# Side-chain preferences of a minibinder against a mycobacterial DUF732 protein

The target was a DUF732 domain-containing protein from Mycobacteriaceae: MTRALVMVFAAGAAAGWMVPPAQADPVTYVNSVNVRGGFNFPSGDAAIAYGRGVCDKIAAGRSYGQIIGDIKVDVTGGDEGQANYLVGQVINELCPELIGPLRSSAGNYRPGAQ

The starting design was an 81-residue minibinder: SRQEELEELFERISKIDNEDLLRVWLIVYDLFFGGPPLELLRQILKNVKRWFKRQPKDTPEIQEIFRRTIRILKEEIAEKE

In silico complex, binder last:
Amino acid sequence: MTRALVMVFAAGAAAGWMVPPAQADPVTYVNSVNVRGGFNFPSGDAAIAYGRGVCDKIAAGRSYGQIIGDIKVDVTGGDEGQANYLVGQVINELCPELIGPLRSSAGNYRPGAQ
Amino acid sequence: SRQEELEELFERISKIDNEDLLRVWLIVYDLFFGGPPLELLRQILKNVKRWFKRQPKDTPEIQEIFRRTIRILKEEIAEKE
């Protein structure tokens, strides 16, 4: 059996959690970032690489607020709304399976609160 | 007002441990800052409708949150068309 066939079959035994592969789409991620505008990525590949780094941070247990802080410094020049938009595109299009950890860390975060 | 509607949704969503509602929370957050452009709104509405279909029918608070979110998204789309 080919490696691609084995990976699909072994991973797909449980129908309920196969949804992430069908939803994860780096092309849609890049398009969403570009249509929003105002991100300073030098290329679509750079945007994907950065977003996958955000996935790694979520998987490692870094909190939503810490990740927003990172993106504000790295990419959006302090713009929290833009940072939130990027997190949304990352979780929807690059690593939708990590929504649970992200949700656990975001509970008390309030946008715009002083 | 729309801002008051969004603030109420933030509060209601924060009380519920539901993965799709975190996705809704992120959408409501973005709307608070003016929201995405029209072509993204259409895709977001499709996604929210798909998530709504998979929610248990006997969850009236979750059902109400989704209905309000879908109404707001449709209104945002109509304003930009």

The site comprised a helical surface of the target and a loop running from its Tyr109 to Gly112. Binder helix 2 supplied most contacts, reaching from target Ile99 and Leu102, past Tyr64 and Asn84, to Arg36 and Gly81. Helix 1 met target Pro111, the following loop met target Arg103, and helix 3 lay against target Val35 and Tyr85.

All structures and binding effects described here were computed, not measured. Each trial made one or two swaps in the current lead, the best design up to that point, and was compared with it. Residues belong to the binder unless assigned to the target.

## Helix 2 and the neighbouring helix 1

The first trial, Leu22Phe, raised predicted binding. Leucine, early in helix 2, had rested against target Ile99, Leu102 and Arg103. Phenylalanine kept these partners and also reached target Ala106, suggesting that the larger ring filled this mostly nonpolar patch more completely. The swap was carried forward.

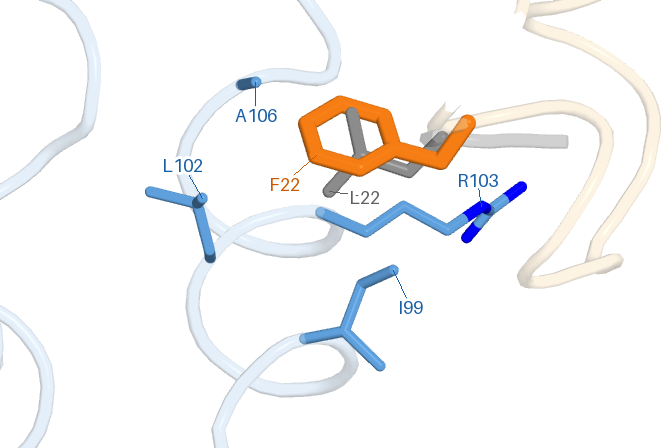
Leu22Phe beside target Ile99, Leu102, Arg103 and Ala106, with the old side chain gray, the new one orange and target residues blue. In every panel, a dashed line is a polar contact in that particular model; the description keeps to bonds found in a majority of the models.

The Asp30Thr/Phe32Asn variant was predicted to bind far more loosely than the current lead. Asp30 had formed a salt bridge with target Arg36, and Phe32 had lain against target Pro111. The variant could not be placed reliably on the target, so its contacts were unknown. Losing the charge, the ring or both may have been responsible.

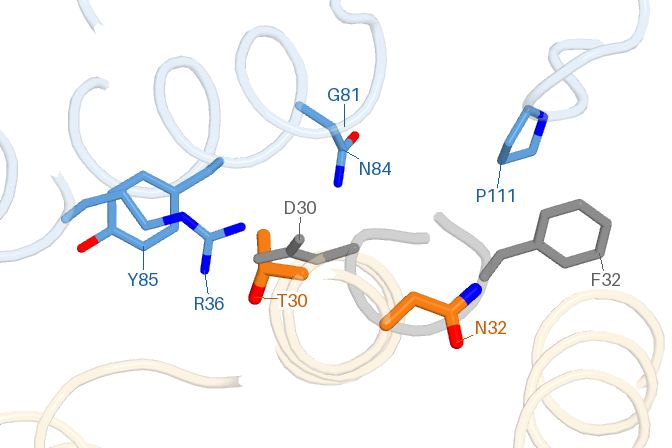
Asp30Thr/Phe32Asn with target Arg36, Gly81, Asn84, Tyr85 and Pro111.

Where Phe10Ile was made in helix 1, computed affinity climbed steeply. Both side chains touched target Pro111, and the backbone hydrogen bond from Ile16 to target Arg103 was lost, so the contacts did not explain the gain. Ile10 joined Phe22 in the current lead.

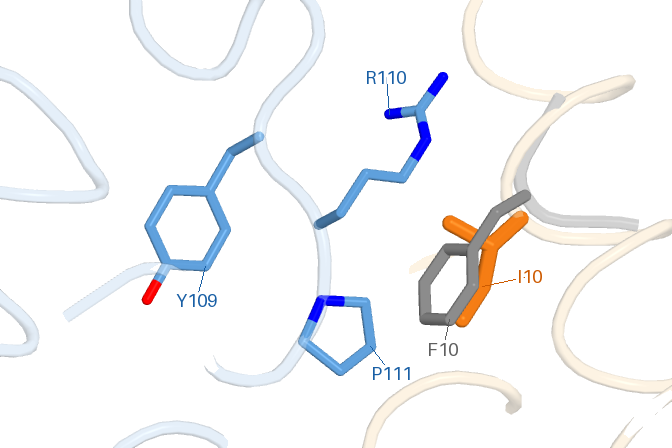
Phe10Ile beside target Tyr109, Arg110 and Pro111.

With Asp30Tyr, predicted binding fell sharply. Tyrosine hydrogen-bonded to target Arg36 and lay against target Gly81 and Tyr85, but the salt bridge was gone. Together with the earlier threonine variant, this suggested that the arginine favored a compact, negatively charged partner, for which added packing was no substitute.

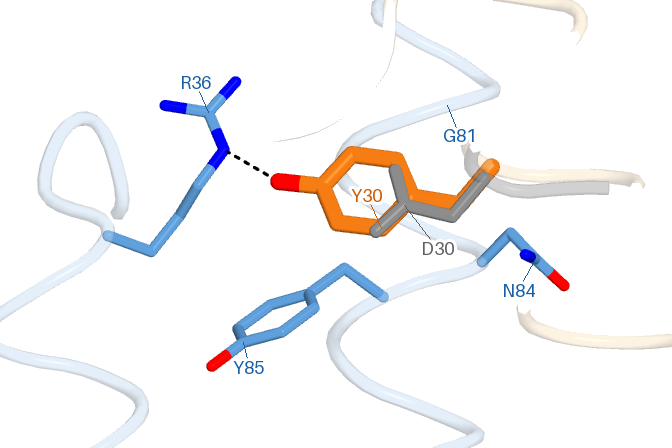
Asp30Tyr among target Arg36, Gly81, Asn84 and Tyr85.

Trp25Val was probably indistinguishable from the current lead in modelled affinity. Tryptophan had covered target Tyr64, Ala106 and Tyr109, whereas valine made no lasting contact. Elsewhere, Glu11 and Ser14 lost their bonds to target Arg110, while Ile16, Phe33 and Pro36 gained contacts that may have compensated. Trp25 was retained.

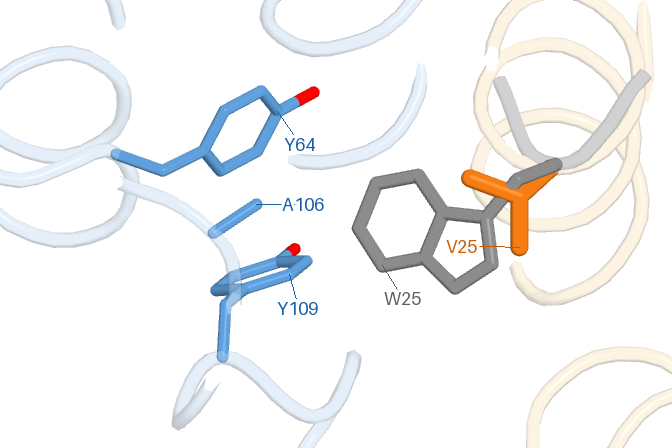
Trp25Val facing target Tyr64, Ala106 and Tyr109.

## Helix 3 and the middle of helix 2

When Leu40Phe was introduced in helix 3, predicted affinity dropped steeply. Leucine had sat against target Val35, Arg36 and Tyr85; phenylalanine gave up the arginine and reached target Ser32. New backbone hydrogen bonds from Ser14 and Ile16 to target Arg103 did not offset the change, and the ring was plausibly too bulky here.

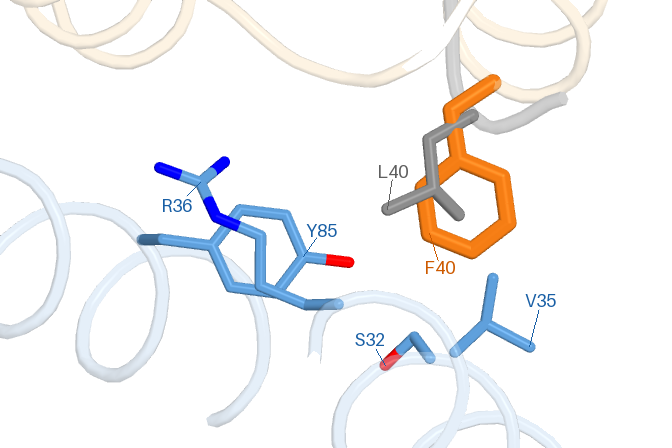
Leu40Phe with target Ser32, Val35, Arg36 and Tyr85.

For Tyr29Val/Leu40Thr, computed binding went up. Tyr29 had packed broadly and hydrogen-bonded to target Glu80 and Tyr109, while valine kept only packing against target Asn84 and Tyr109. Thr40 stayed against target Tyr85 and added a hydrogen bond to the backbone of target Arg36, which leucine's side chain cannot make. Neither swap was tested alone, so neither could take the credit. Both entered the current lead.

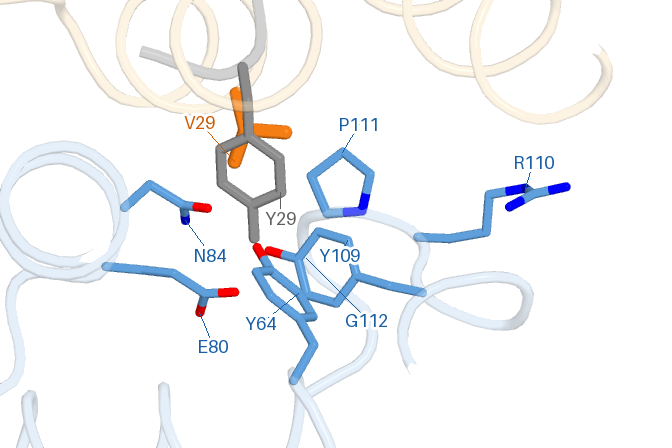
Tyr29Val among target Tyr64, Glu80, Asn84, Tyr109 and Pro111.

Trp25Met was predicted to bind about as tightly as the current lead and was not adopted. Methionine kept the contact with target Tyr64, which Phe22 now also touched, but lost target Ala106 and Tyr109. As with valine, the broad indole ring appeared dispensable.

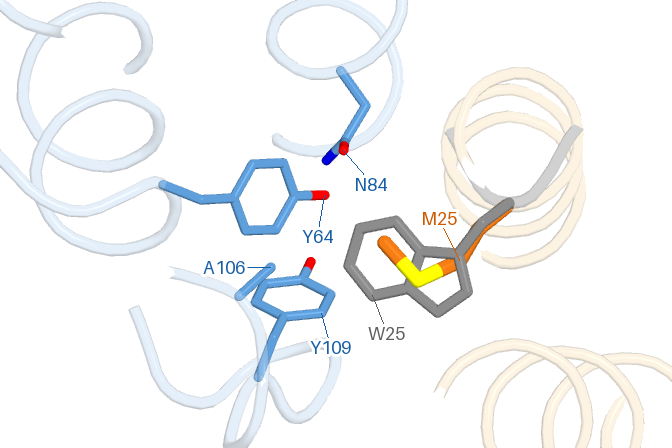
Trp25Met beside target Tyr64, Asn84, Ala106 and Tyr109.

## The first loop and the face of helix 2

Where Asp17Asn was made, modelled affinity was preserved. The neutral amide still lay against target Arg103 but no longer formed a salt bridge with it. This loop charge therefore seemed to matter much less than that of Asp30. The current lead was unchanged.

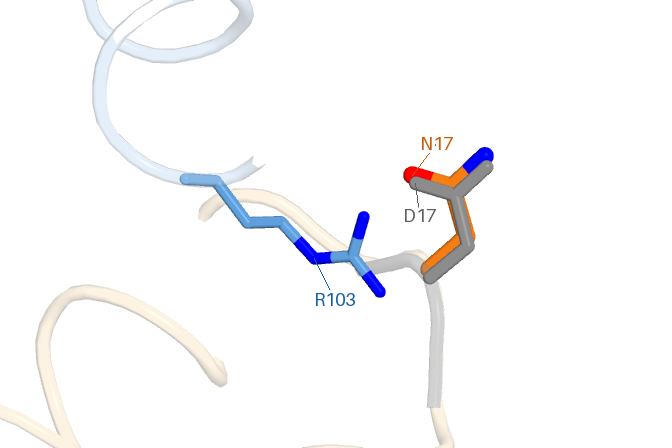
Asp17Asn next to target Arg103.

Phe33Tyr left predicted binding about where it was. Either ring, at the end of helix 2, contacted target Glu80, Gly81 and Pro111, and tyrosine added a hydrogen bond to the backbone of target Gly112. That bond may merely have replaced bonds to water, and the swap was not kept.

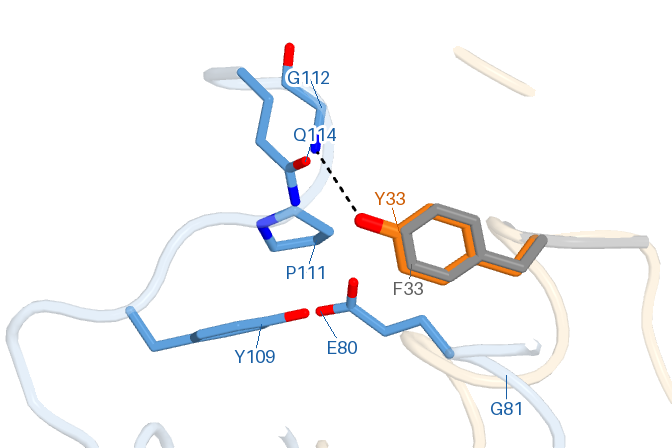
Phe33Tyr with target Glu80, Gly81, Pro111 and Gly112.

Leu26Pro/Phe33Tyr was probably level with the current lead in computed affinity. Tyr33 behaved as before, while position 26 moved from target Tyr64 and Val87 to target Asn84 and Gly88, and several neighbouring contacts rearranged. Proline usually destabilizes a helix, so this apparent tolerance warranted caution. Neither swap was carried forward.

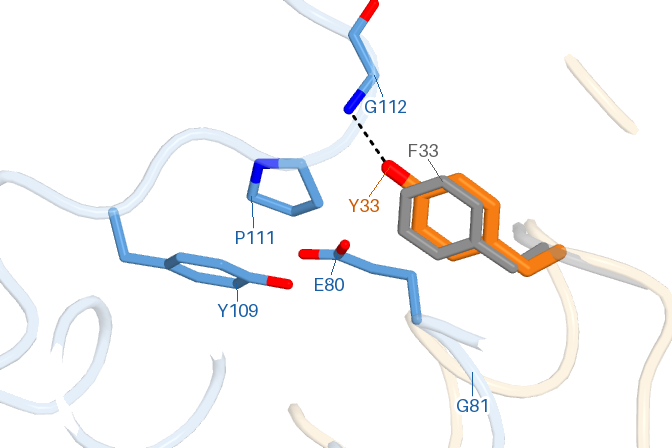
Phe33Tyr, from the paired swap, beside target Glu80, Gly81, Tyr109, Pro111 and Gly112.

With Arg23Tyr in place, predicted affinity declined. Like arginine, tyrosine hydrogen-bonded to target Asn92 and touched target Ile99. However, the binder shifted: Ile16 lost its hydrogen bond to target Arg103, Asp17 its packing there, and Phe22 its contact with target Ala106. The rigid ring may have preserved local contacts at its neighbours' expense.

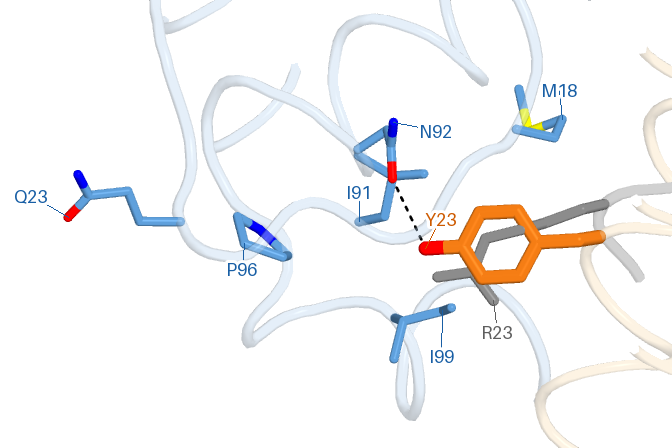
Arg23Tyr near target Ile91, Asn92, Pro96 and Ile99.

## The rim of the interface

For Ser14Arg/Pro36Val, modelled binding stayed put. Ser14 in helix 1 had only grazed the target, whereas arginine hydrogen-bonded to the backbone of target Ala106, Gly107 and Tyr109. It also brought a positive charge near target Arg110, and Val36 in the second loop largely lost proline's contact with target Arg36. These effects may have cancelled, and the pair was set aside.

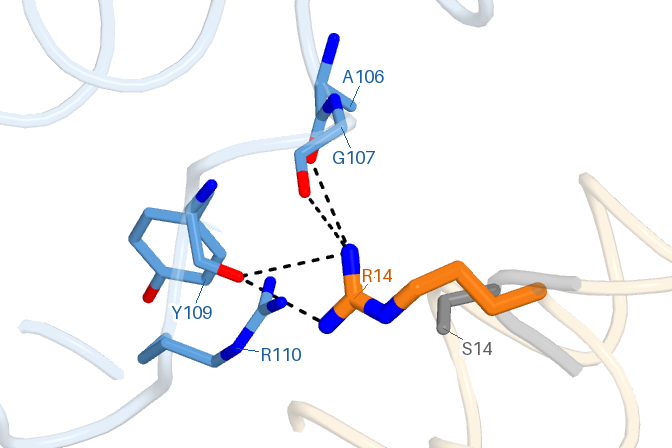
Ser14Arg alongside target Ala106, Gly107, Tyr109 and Arg110.

Glu19Leu was predicted to be neither tighter nor looser than the current lead, which stood. Both side chains, at the start of helix 2, leaned on target Ile99. Glutamate's methylene groups presumably already supplied what nonpolar contact was useful there.

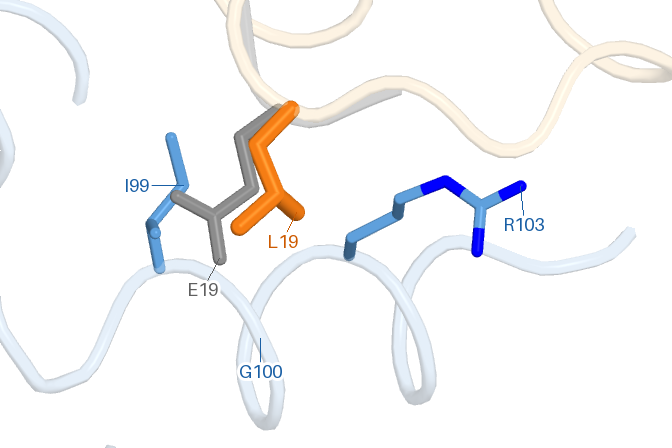
Glu19Leu beside target Ile99, Gly100 and Arg103.

Where Arg54Thr was made in helix 3, computed affinity held steady. Neither residue engaged the target consistently, as expected of a position outside the interface, and Arg54 remained.

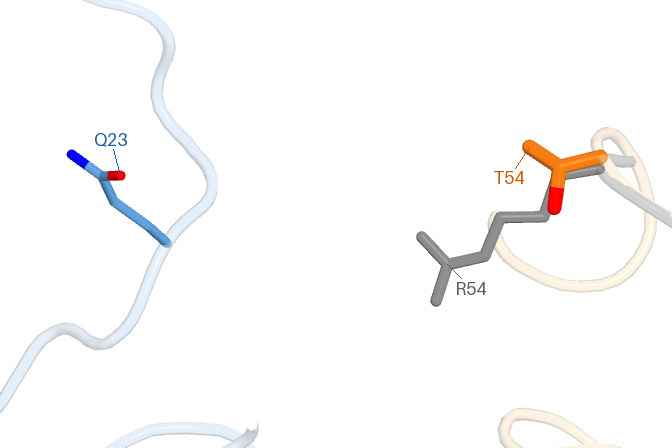
Arg54Thr shown with target Gln23.

## The central face and its flanks

Leu26His/Thr40Phe lowered predicted binding greatly. Histidine hydrogen-bonded to target Tyr64 but lost leucine's contact with target Val87. Phe40 touched target Val35, giving up target Tyr85 and the bond to the backbone of target Arg36. The binder shifted, and Arg23 lost its contacts. Phenylalanine at position 40 had already been costly alone, so histidine could not be blamed with confidence.

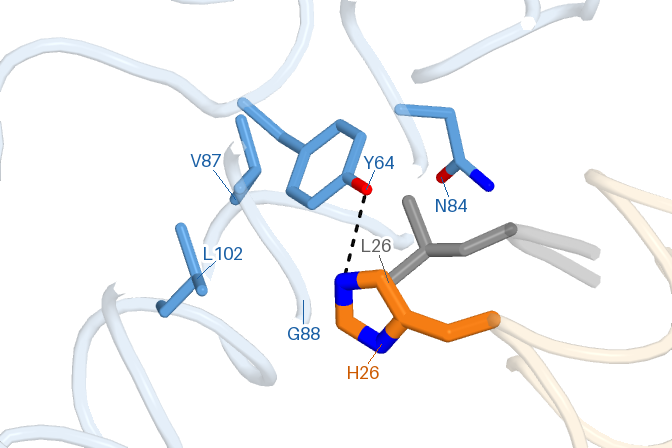
Leu26His among target Tyr64, Asn84, Val87, Gly88 and Leu102.

Ser14Glu/Gln43Ile probably matched the current lead in modelled affinity and was not retained. Glu14 turned a glancing contact into a salt bridge with target Arg110. Ile43 in helix 3 touched target Val35 as glutamine had, while Glu39 lost that contact. An additional charge pair at the rim thus brought no net benefit in this combination.

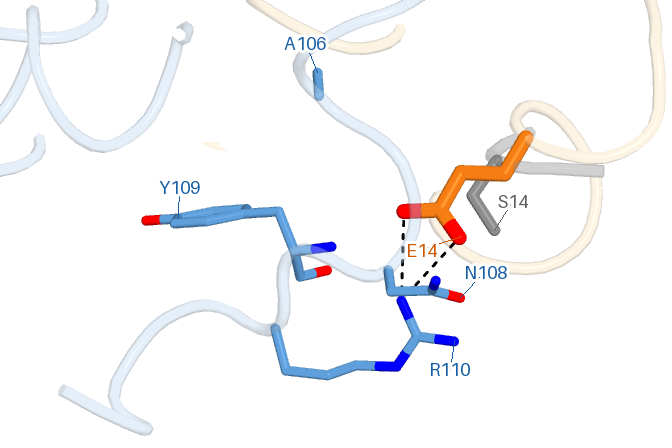
Ser14Glu near target Ala106, Asn108, Tyr109 and Arg110.

When Ile16Asp/Arg23Leu was introduced, predicted affinity fell. Asp16 scarcely reached target Arg103, losing the backbone hydrogen bond, and Asp17 lost its packing and salt bridge there. Leu23 kept target Ile99 but not the hydrogen bond to target Asn92. The swaps could not be separated, although both trials that replaced Arg23 also disturbed the first loop's contacts.

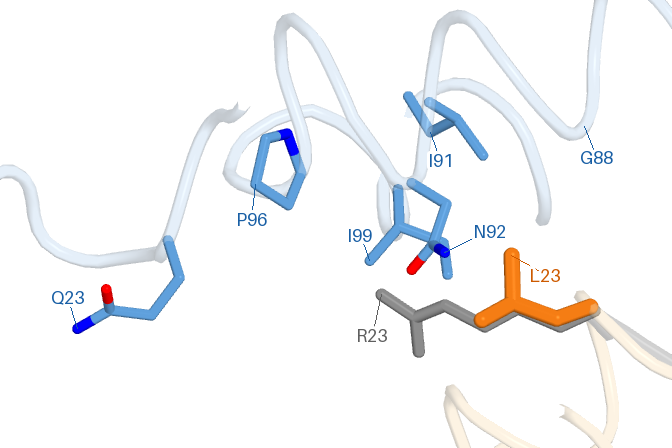
Arg23Leu with target Gly88, Ile91, Asn92, Pro96 and Ile99.

## The interface as a whole

The best design carried Phe10Ile/Leu22Phe/Tyr29Val/Leu40Thr. Its interface was modelled with confidence, and its predicted binding was far better than that of the starting design.

Its sequence was: SRQEELEELIERISKIDNEDLFRVWLIVVDLFFGGPPLETLRQILKNVKRWFKRQPKDTPEIQEIFRRTIRILKEEIAEKE

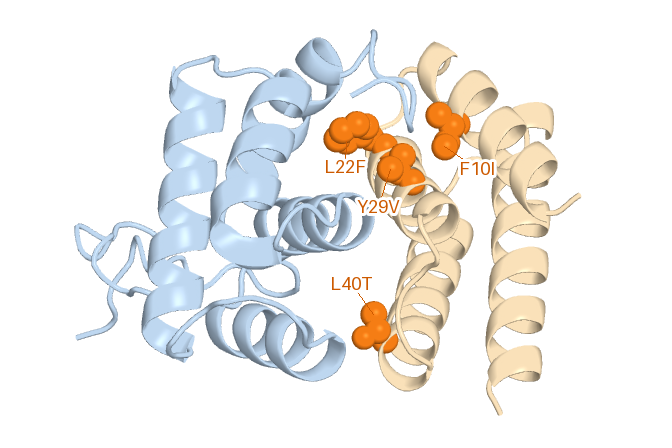
The final complex, with the target pale blue, the binder pale orange and side chains that differ from the start as orange spheres.

The predictions favored an interface built on helix 2, with phenylalanine at position 22 against the target patch from Ile99 to Ala106, arginine at 23 beside target Asn92, and aspartate at 30 paired with target Arg36. On the flanks, they preferred isoleucine to phenylalanine at position 10, against target Pro111, and favored a small hydrogen-bonding threonine at 40 in combination with valine at 29.

Positions 14, 17, 19, 25, 33, 36, 43 and 54 tolerated the swaps tried, and extra polar contacts at the rim brought no predicted gain. Position 26 remained unresolved because it was changed only in pairs. The predictions argued against removing the charge at 30, placing a bulky ring at 40, or replacing Arg23 in ways that drew the first loop off target Arg103.